Our starting design is a nanobody, a single antibody domain of 119 residues, modelled against a DUF1488 domain-containing protein from Nitrobacteraceae.

The target sequence is: MALTDAGFTDYDIDRSVVLFTMMDDTTSVPCAISTDAMDQIEGVKRTSASQREQQFLRLRDKIGERASQKFIAVELEGKPPGIILRAIDFRG

The nanobody starts as: QVQLQESGGGLVQSGGSLRLSCAASRNIISNLLVGWYRQAPGNQRELVASISPSGSTHYVDSVKGRFTISRDIAENTVYLQMNSLNPEDTAVYYCKGYDLFSEEGDSYWGKGTQVTVSS

A model of the two together, with the target as the first chain:
């Protein structure tokens, strides 16, 4: 896989995303995953704000694999360019 | 300001080969996620292949086994070796670099080089 070491950075409650980093060797790639995506993966309707870091850690392998797929497909967005994961990225 | 410049396009018969180059104006290739894209008339621009700052490569299914992306950091150049070309590969080919070390999200497009594959 092109990216490794999914590392939690912060929970941005105003944007409803968990921020994390992935590594391309020694280069950090900024990433985000929506809280809706994480809840969809776990099959739950809500998760408290205080649980978002632990939720990310439980899902870390699946999140990292999907982020790596988007990176190698050059599906980057944002400033700086990075990977944004949404519920649609985990359907089907 | 960084500029990318493609070269190596041209007219080639079906079954032939071409090597495209994407040269950077500064020593920056190792910072870039570089994608080669192509656009045929009337179509959307599509990714063909990519190479990451660590050297990891990816290819779309339609070119796997025929195209190889590579780079030479010392020459500040990314290459696309295109073998077994067919008329469906006819397009303008562009390189794009995303600077993963830039906080401002800098990216750079080349101006494109025409590849024409005749029957």

Numbering is sequential along each chain and follows no antibody scheme. The nanobody sits against a target helix bearing Phe71, Ile72 and Ala73, and the loop that continues through Val74, Leu76 and Pro81. Its CDR1 Leu33, framework Leu47, CDR2 His58, and CDR3 Tyr98 and Leu100 cover this largely nonpolar surface. From CDR2, Ser50 hydrogen-bonds to the backbone of target Ile72, while Ser52 and Ser54 bond to target Asp24 on a strand.

Every structure and every effect on binding here is computed, and none is measured. Each trial mutates the nanobody and is compared with the best design so far, which we call the template.

Trial 1 is p.Ser50Glu in CDR2, and it gives a far poorer predicted binder. The serine bonds to the backbone of target Ile72, whereas the glutamate variant has no dependable placement. A longer, charged side chain probably fits badly so close to the helix.

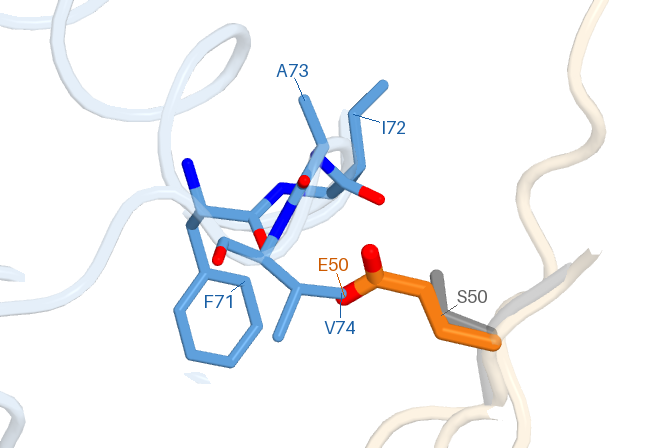
p.Ser50Glu laid onto the earlier pose near target Phe71, Ile72, Ala73 and Val74, with the old side chain gray, the new orange and target residues blue. In every panel, a dashed line is a polar contact in that particular model; some don't hold up in repeat predictions, and the text doesn't count them.

In trial 2, p.Pro53Ile yields a poorer predicted binder. This CDR2 proline only grazes target Asp24, Thr27 and Phe71, yet without it the docking becomes uncertain. Those light contacts explain little; its rigid ring may shape the loop between the serines that hold Asp24.

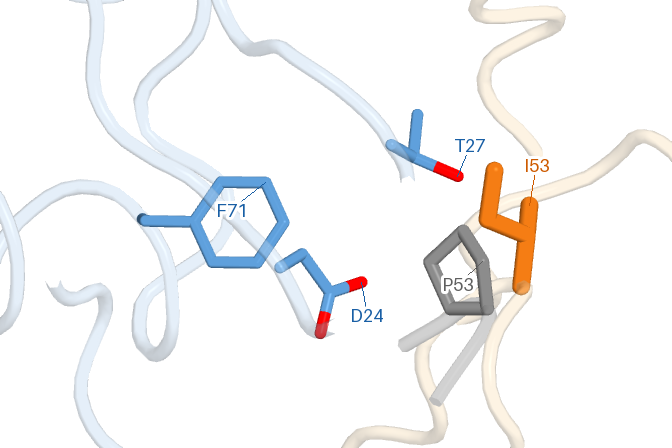
p.Pro53Ile beside target Asp24, Thr27 and Phe71.

Trial 3 combines p.Ser50Tyr, p.Ser54His and p.Phe101Leu, making a much poorer predicted binder with no reliable pose. Rings replace the CDR2 serines that bond to target Ile72 and Asp24, and CDR3 gives up the phenylalanine resting on target Thr27. Crowding is plausible, but we cannot single out a cause.

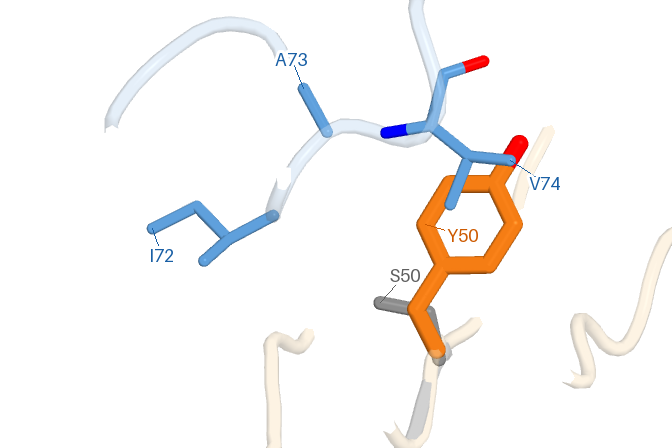
p.Ser50Tyr laid onto the earlier pose, with target Ile72, Ala73 and Val74.

With p.Tyr98Met in CDR3, trial 4 produces a better predicted binder. Tyrosine lies against target Val74, Leu76 and Pro81; methionine keeps Leu76 and Pro81. Elsewhere, binder Tyr37 gains a hydrogen bond to the backbone of target Ala73, binder Leu47 and Ser50 settle against target Ile72, and binder Leu33 leaves target Leu76. The flexible side chain may let the nanobody sit closer to the helix. This becomes the template.

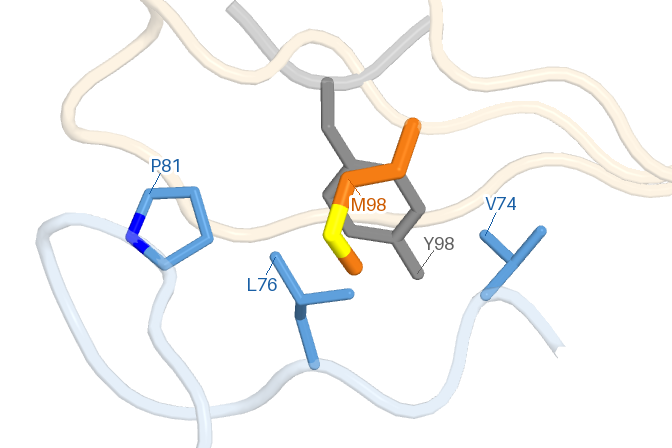
p.Tyr98Met with target Val74, Leu76 and Pro81.

Trial 5, p.Glu104Asp, gives an essentially equivalent predicted binder. Either acid at this CDR3 position just brushes target Lys79, so shortening the side chain while keeping its charge seems to matter little. The template stays.

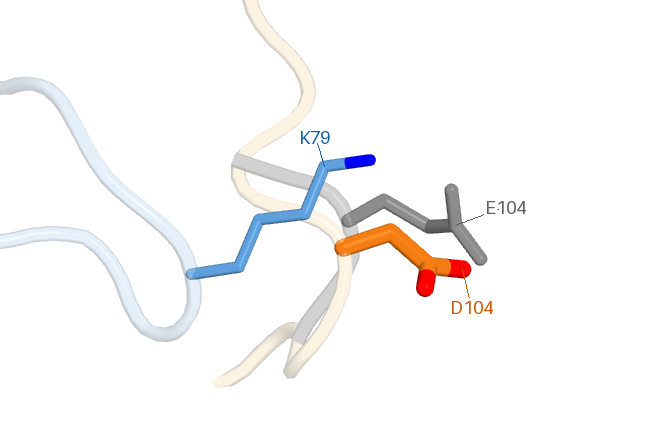
p.Glu104Asp near target Lys79.

Trial 6 brings together p.Ser50Val, p.Ser54Arg and p.Leu100Asp, and the result is a far poorer predicted binder that cannot be placed with confidence. Valine lacks the hydroxyl for bonding to target Ile72, arginine is much bulkier than the serine at target Asp24, and aspartate puts charge where leucine meets target Phe71. Any of these could be responsible.

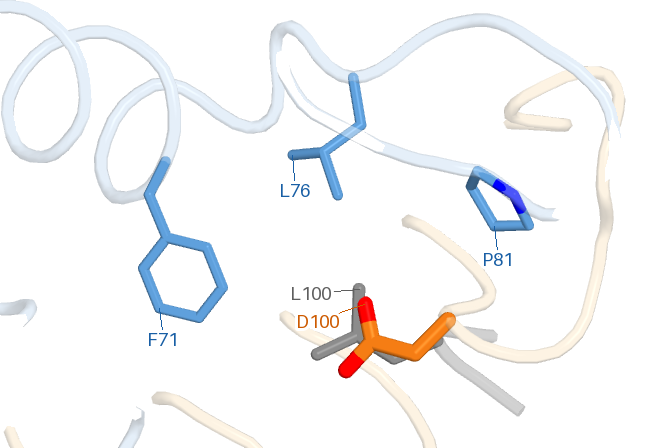
p.Leu100Asp laid onto the earlier pose, with target Phe71, Leu76 and Pro81.

A poorer predicted binder comes from p.Gly105Arg in trial 7. The CDR3 glycine skims target Gly78 and Pro81, and the arginine variant has no settled pose. This template's loop may not accommodate a large side chain here, though the contacts do not tell us why.

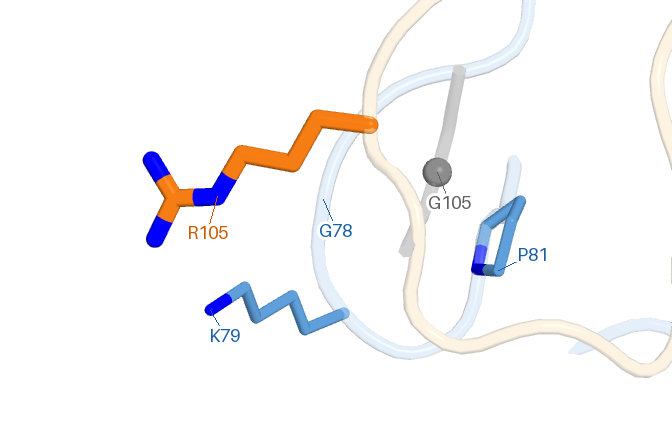
p.Gly105Arg near target Gly78, Lys79 and Pro81.

Trial 8 makes p.Leu33Ser in CDR1, for a much poorer predicted binder. Leucine covers target Phe71 and Val74, and with serine the arrangement becomes doubtful. A small polar residue presumably leaves this greasy patch unfilled.

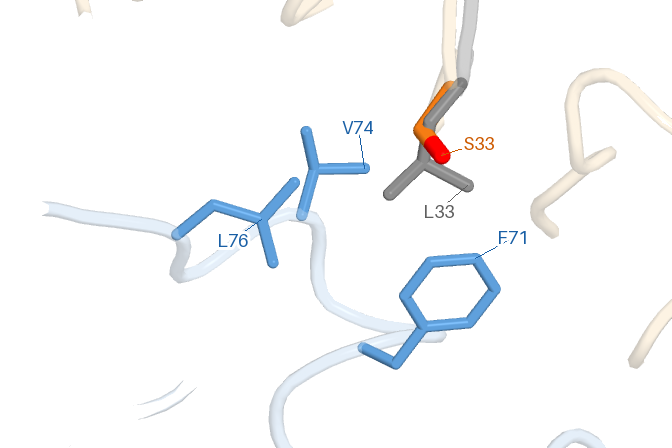
p.Leu33Ser facing target Phe71, Val74 and Leu76.

In trial 9, p.Ser54Tyr makes the nanobody a far poorer predicted binder, again without a trustworthy pose. Serine engages target Asp24 through both backbone and side chain. Tyrosine also has a hydroxyl, but carries it beyond a large ring, probably too far out to reproduce that compact arrangement.

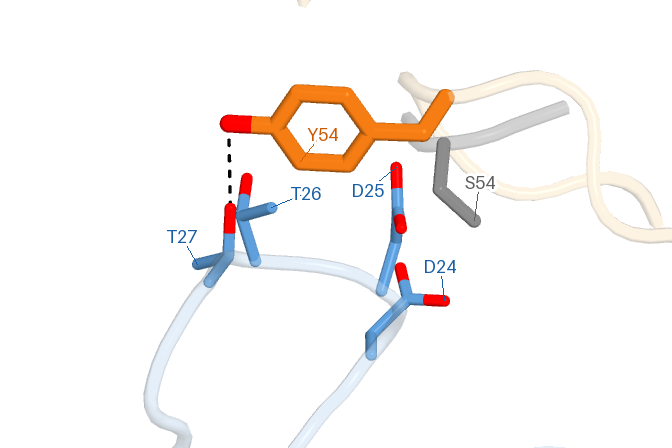
p.Ser54Tyr beside target Asp24, Asp25, Thr26 and Thr27.

Trial 10 joins p.His58Asp, p.Leu100Phe and p.Ser102Thr into a much poorer predicted binder, whose position is unresolved. A charge replaces the histidine against target Ile72, a ring replaces the leucine against target Phe71, and a methyl group is added where CDR3 grazes target Pro80 and Pro81. Their separate effects remain unknown.

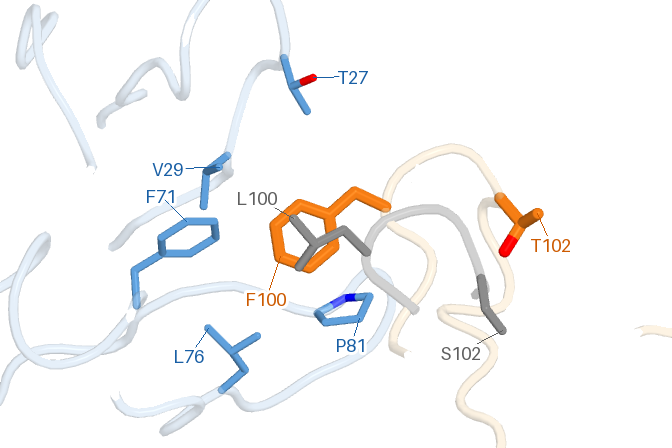
p.Leu100Phe and p.Ser102Thr with target Thr27, Val29, Phe71, Leu76 and Pro81.

For trial 11 we have p.Ser54Arg, p.Met98Phe and p.Leu100Met, together a far poorer predicted binder. No firm pose emerges to replace the old contacts with target Asp24, Leu76, Pro81 and Phe71. Arginine might seem a natural partner for Asp24, but its bulk makes it a suspect after trial 9, and the CDR3 mutations may also contribute.

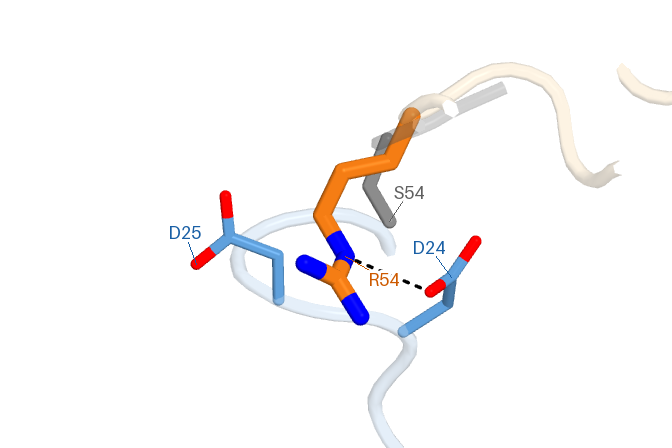
p.Ser54Arg near target Asp24 and Asp25.

Trial 12 introduces p.His58Leu in CDR2 and delivers a better predicted binder. Histidine touches target Ile72, while leucine reaches both Ile72 and Ala73, suggesting that an aliphatic side chain better matches this face of the helix. Binder Ser56 also picks up target Ala2. The improvement comes even though binder Tyr37 loses its bond to target Ala73, and binder Leu47 and Ser50 lose their packing against target Ile72. Our template now carries Leu58 and Met98.

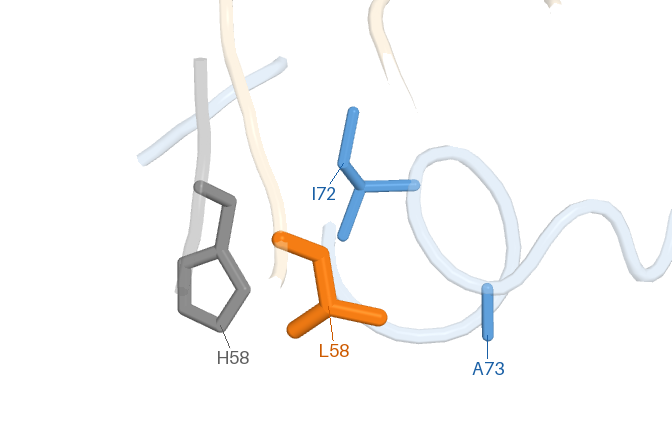
p.His58Leu with target Ile72 and Ala73.

Trial 13 applies p.Leu58Tyr, p.Met98Tyr and p.Glu104Asp, giving a far poorer predicted binder. Binder Tyr58 keeps target Ile72 but loses Ala73, binder Tyr98 regains target Val74, and binder Asp104 still skims target Lys79. The acid swap was neutral alone, so suspicion falls on the tyrosines, which displace residues that each helped earlier.

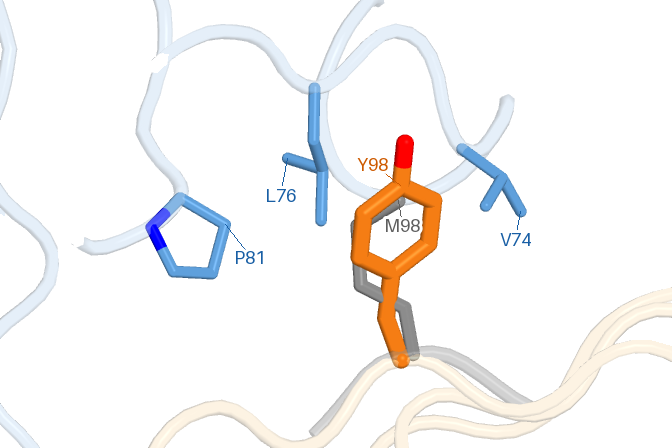
p.Met98Tyr with target Val74, Leu76 and Pro81.

In trial 14, p.Gly35Ile, p.Ser50Val and p.Leu58Phe add up to a poorer predicted binder in a different pose. CDR1 position 35, previously without a steady contact, now meets target Phe71. Binder Val50 lies against target Val74 instead of bonding to Ile72, and binder Phe58 moves from the helix to target Leu76 and Pro81. The added hydrophobic bulk apparently finds another fit, but a less favorable one.

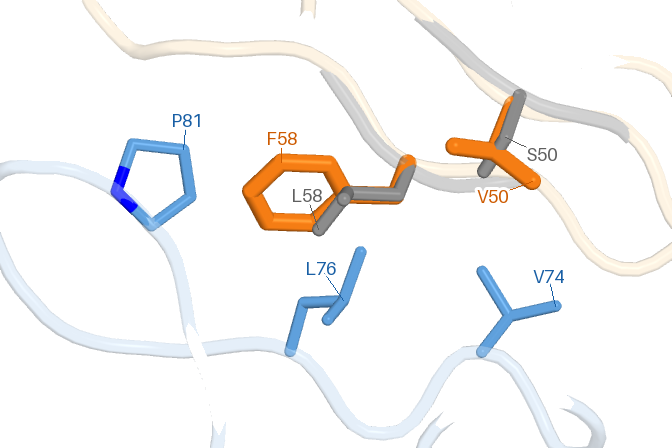
p.Leu58Phe and p.Ser50Val with target Val74, Leu76 and Pro81, the old binder laid onto the new pose.

With p.Leu33Met, trial 15 gives a poorer predicted binder. Methionine keeps leucine's contacts with target Phe71, Val74 and Leu76 and adds Ile72, while binder Leu58 loses target Ala73. Touching more of the target need not help: leucine's branched shape may simply fill this site more snugly.

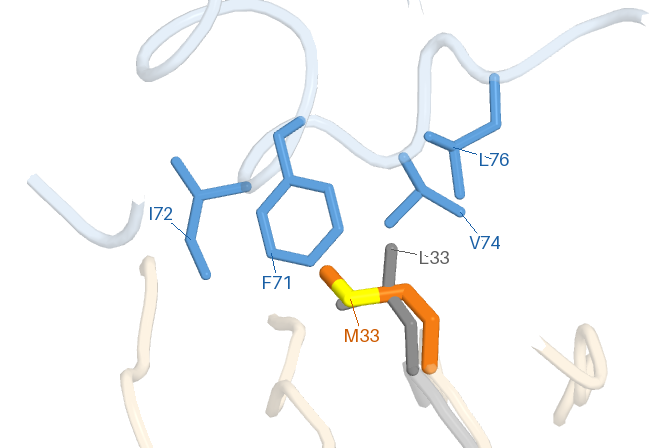
p.Leu33Met among target Phe71, Ile72, Val74 and Leu76.

Trial 16 tests p.Ser54His alone, and it is a poorer predicted binder. Histidine still hydrogen-bonds to target Asp24 and also reaches target Ala2 and Asp25. However, the backbone bond from position 54 disappears, as does the bond from binder Ser52 to Asp24. The ring seems to disturb a network that the small serines form together.

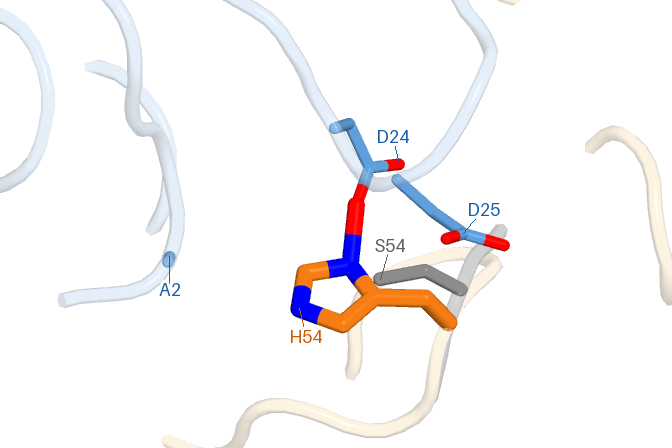
p.Ser54His with target Ala2, Asp24 and Asp25.

Trial 17 repeats p.Glu104Asp on the current template, yielding a comparable predicted binder. Contact with target Lys79 is marginal before and after, as we might expect at the edge of an interface. The template keeps glutamate.

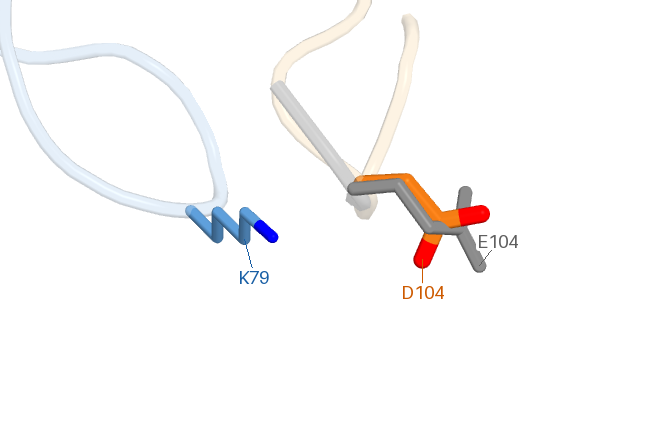
p.Glu104Asp alongside target Lys79.

In trial 18, p.Leu33Val leaves us with a much poorer predicted binder and no convincing pose. Valine is still hydrophobic, but probably too short to span target Phe71, Val74 and Leu76 as leucine does. Taken with serine and methionine, this suggests that the site selects for shape as well as greasiness.

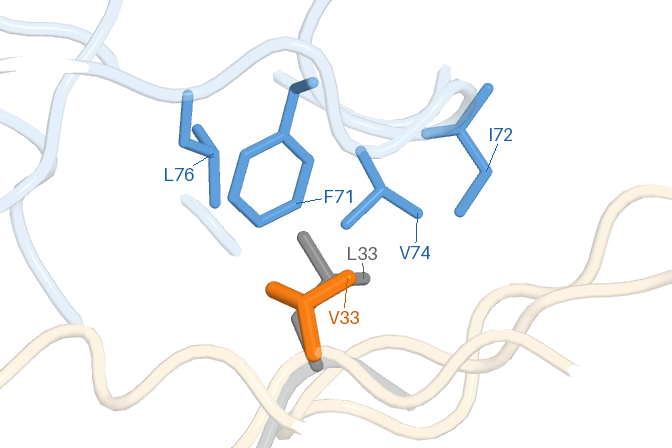
p.Leu33Val facing target Phe71, Ile72, Val74 and Leu76.

Trial 19 combines p.Met98Tyr, p.Phe101Ala and p.Gly105Arg in CDR3, and the outcome is a better predicted binder. Binder Tyr98 recovers target Val74 alongside Leu76 and Pro81, while Ala101 gives up the contact with target Thr27. Where glycine only skimmed the target loop, Arg105 now lies against target Pro30, Pro80 and Pro81 and hydrogen-bonds to the Pro81 backbone. Binder Leu47 gains target Val74, and binder Leu58 loses target Ala73.

Arginine suits such a site, with a long stem to lie against prolines and a polar tip to reach a carbonyl. Yet it hurt alone in trial 7, on an earlier template. Removing the phenylalanine may let CDR3 rearrange, but no mutation here can be credited separately. All three are carried forward.

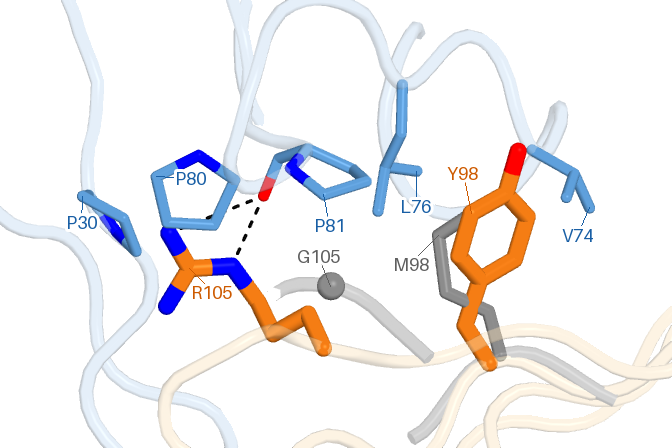
p.Gly105Arg and p.Met98Tyr with target Pro30, Val74, Leu76, Pro80 and Pro81, the old binder laid onto the new pose.

That template is the best design overall, a far better predicted binder than the start, with a confidently modelled interface. It carries p.His58Leu, p.Phe101Ala and p.Gly105Arg, and position 98 is back to its original tyrosine.

Its sequence is: QVQLQESGGGLVQSGGSLRLSCAASRNIISNLLVGWYRQAPGNQRELVASISPSGSTLYVDSVKGRFTISRDIAENTVYLQMNSLNPEDTAVYYCKGYDLASEERDSYWGKGTQVTVSS

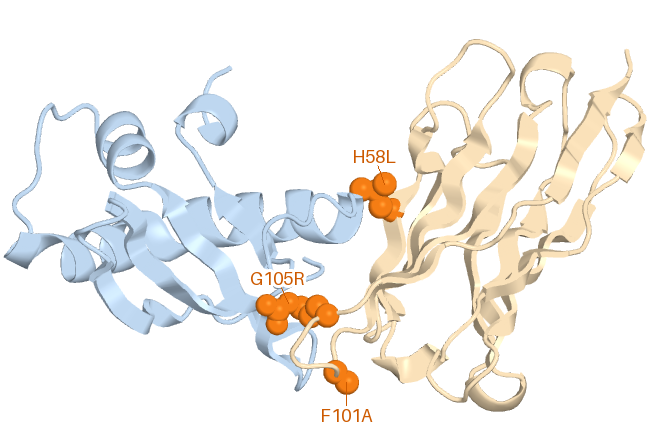
The whole final complex, with the target pale blue, the binder pale orange and side chains that differ from the start as orange spheres.

So what does this target want? The predictions favor well-fitted hydrophobic cover for its Phe71, Ile72, Val74 and Leu76. On the binder, that means leucine at 33, preferred over shorter or longer replacements, and leucine at 58 against the helix. Leu47 and Leu100 complete the patch, although neither is tested alone.

They also favor small hydrogen-bonding residues in CDR2: Ser50 for the backbone of target Ile72, and Ser52 and Ser54 for target Asp24, with Pro53 kept between them. In CDR3, the choices appear to depend on one another. Methionine at 98 helps in the starting design, but the best combination is Tyr98 with a small Ala101 and an Arg105 reaching the target's prolines. Either acid serves at 104.

What the predictions advise against is a long, charged residue at 50, bulk at 54, giving up the proline at 53 or the leucine at 33, and adding arginine at 105 without regard to the rest of its loop.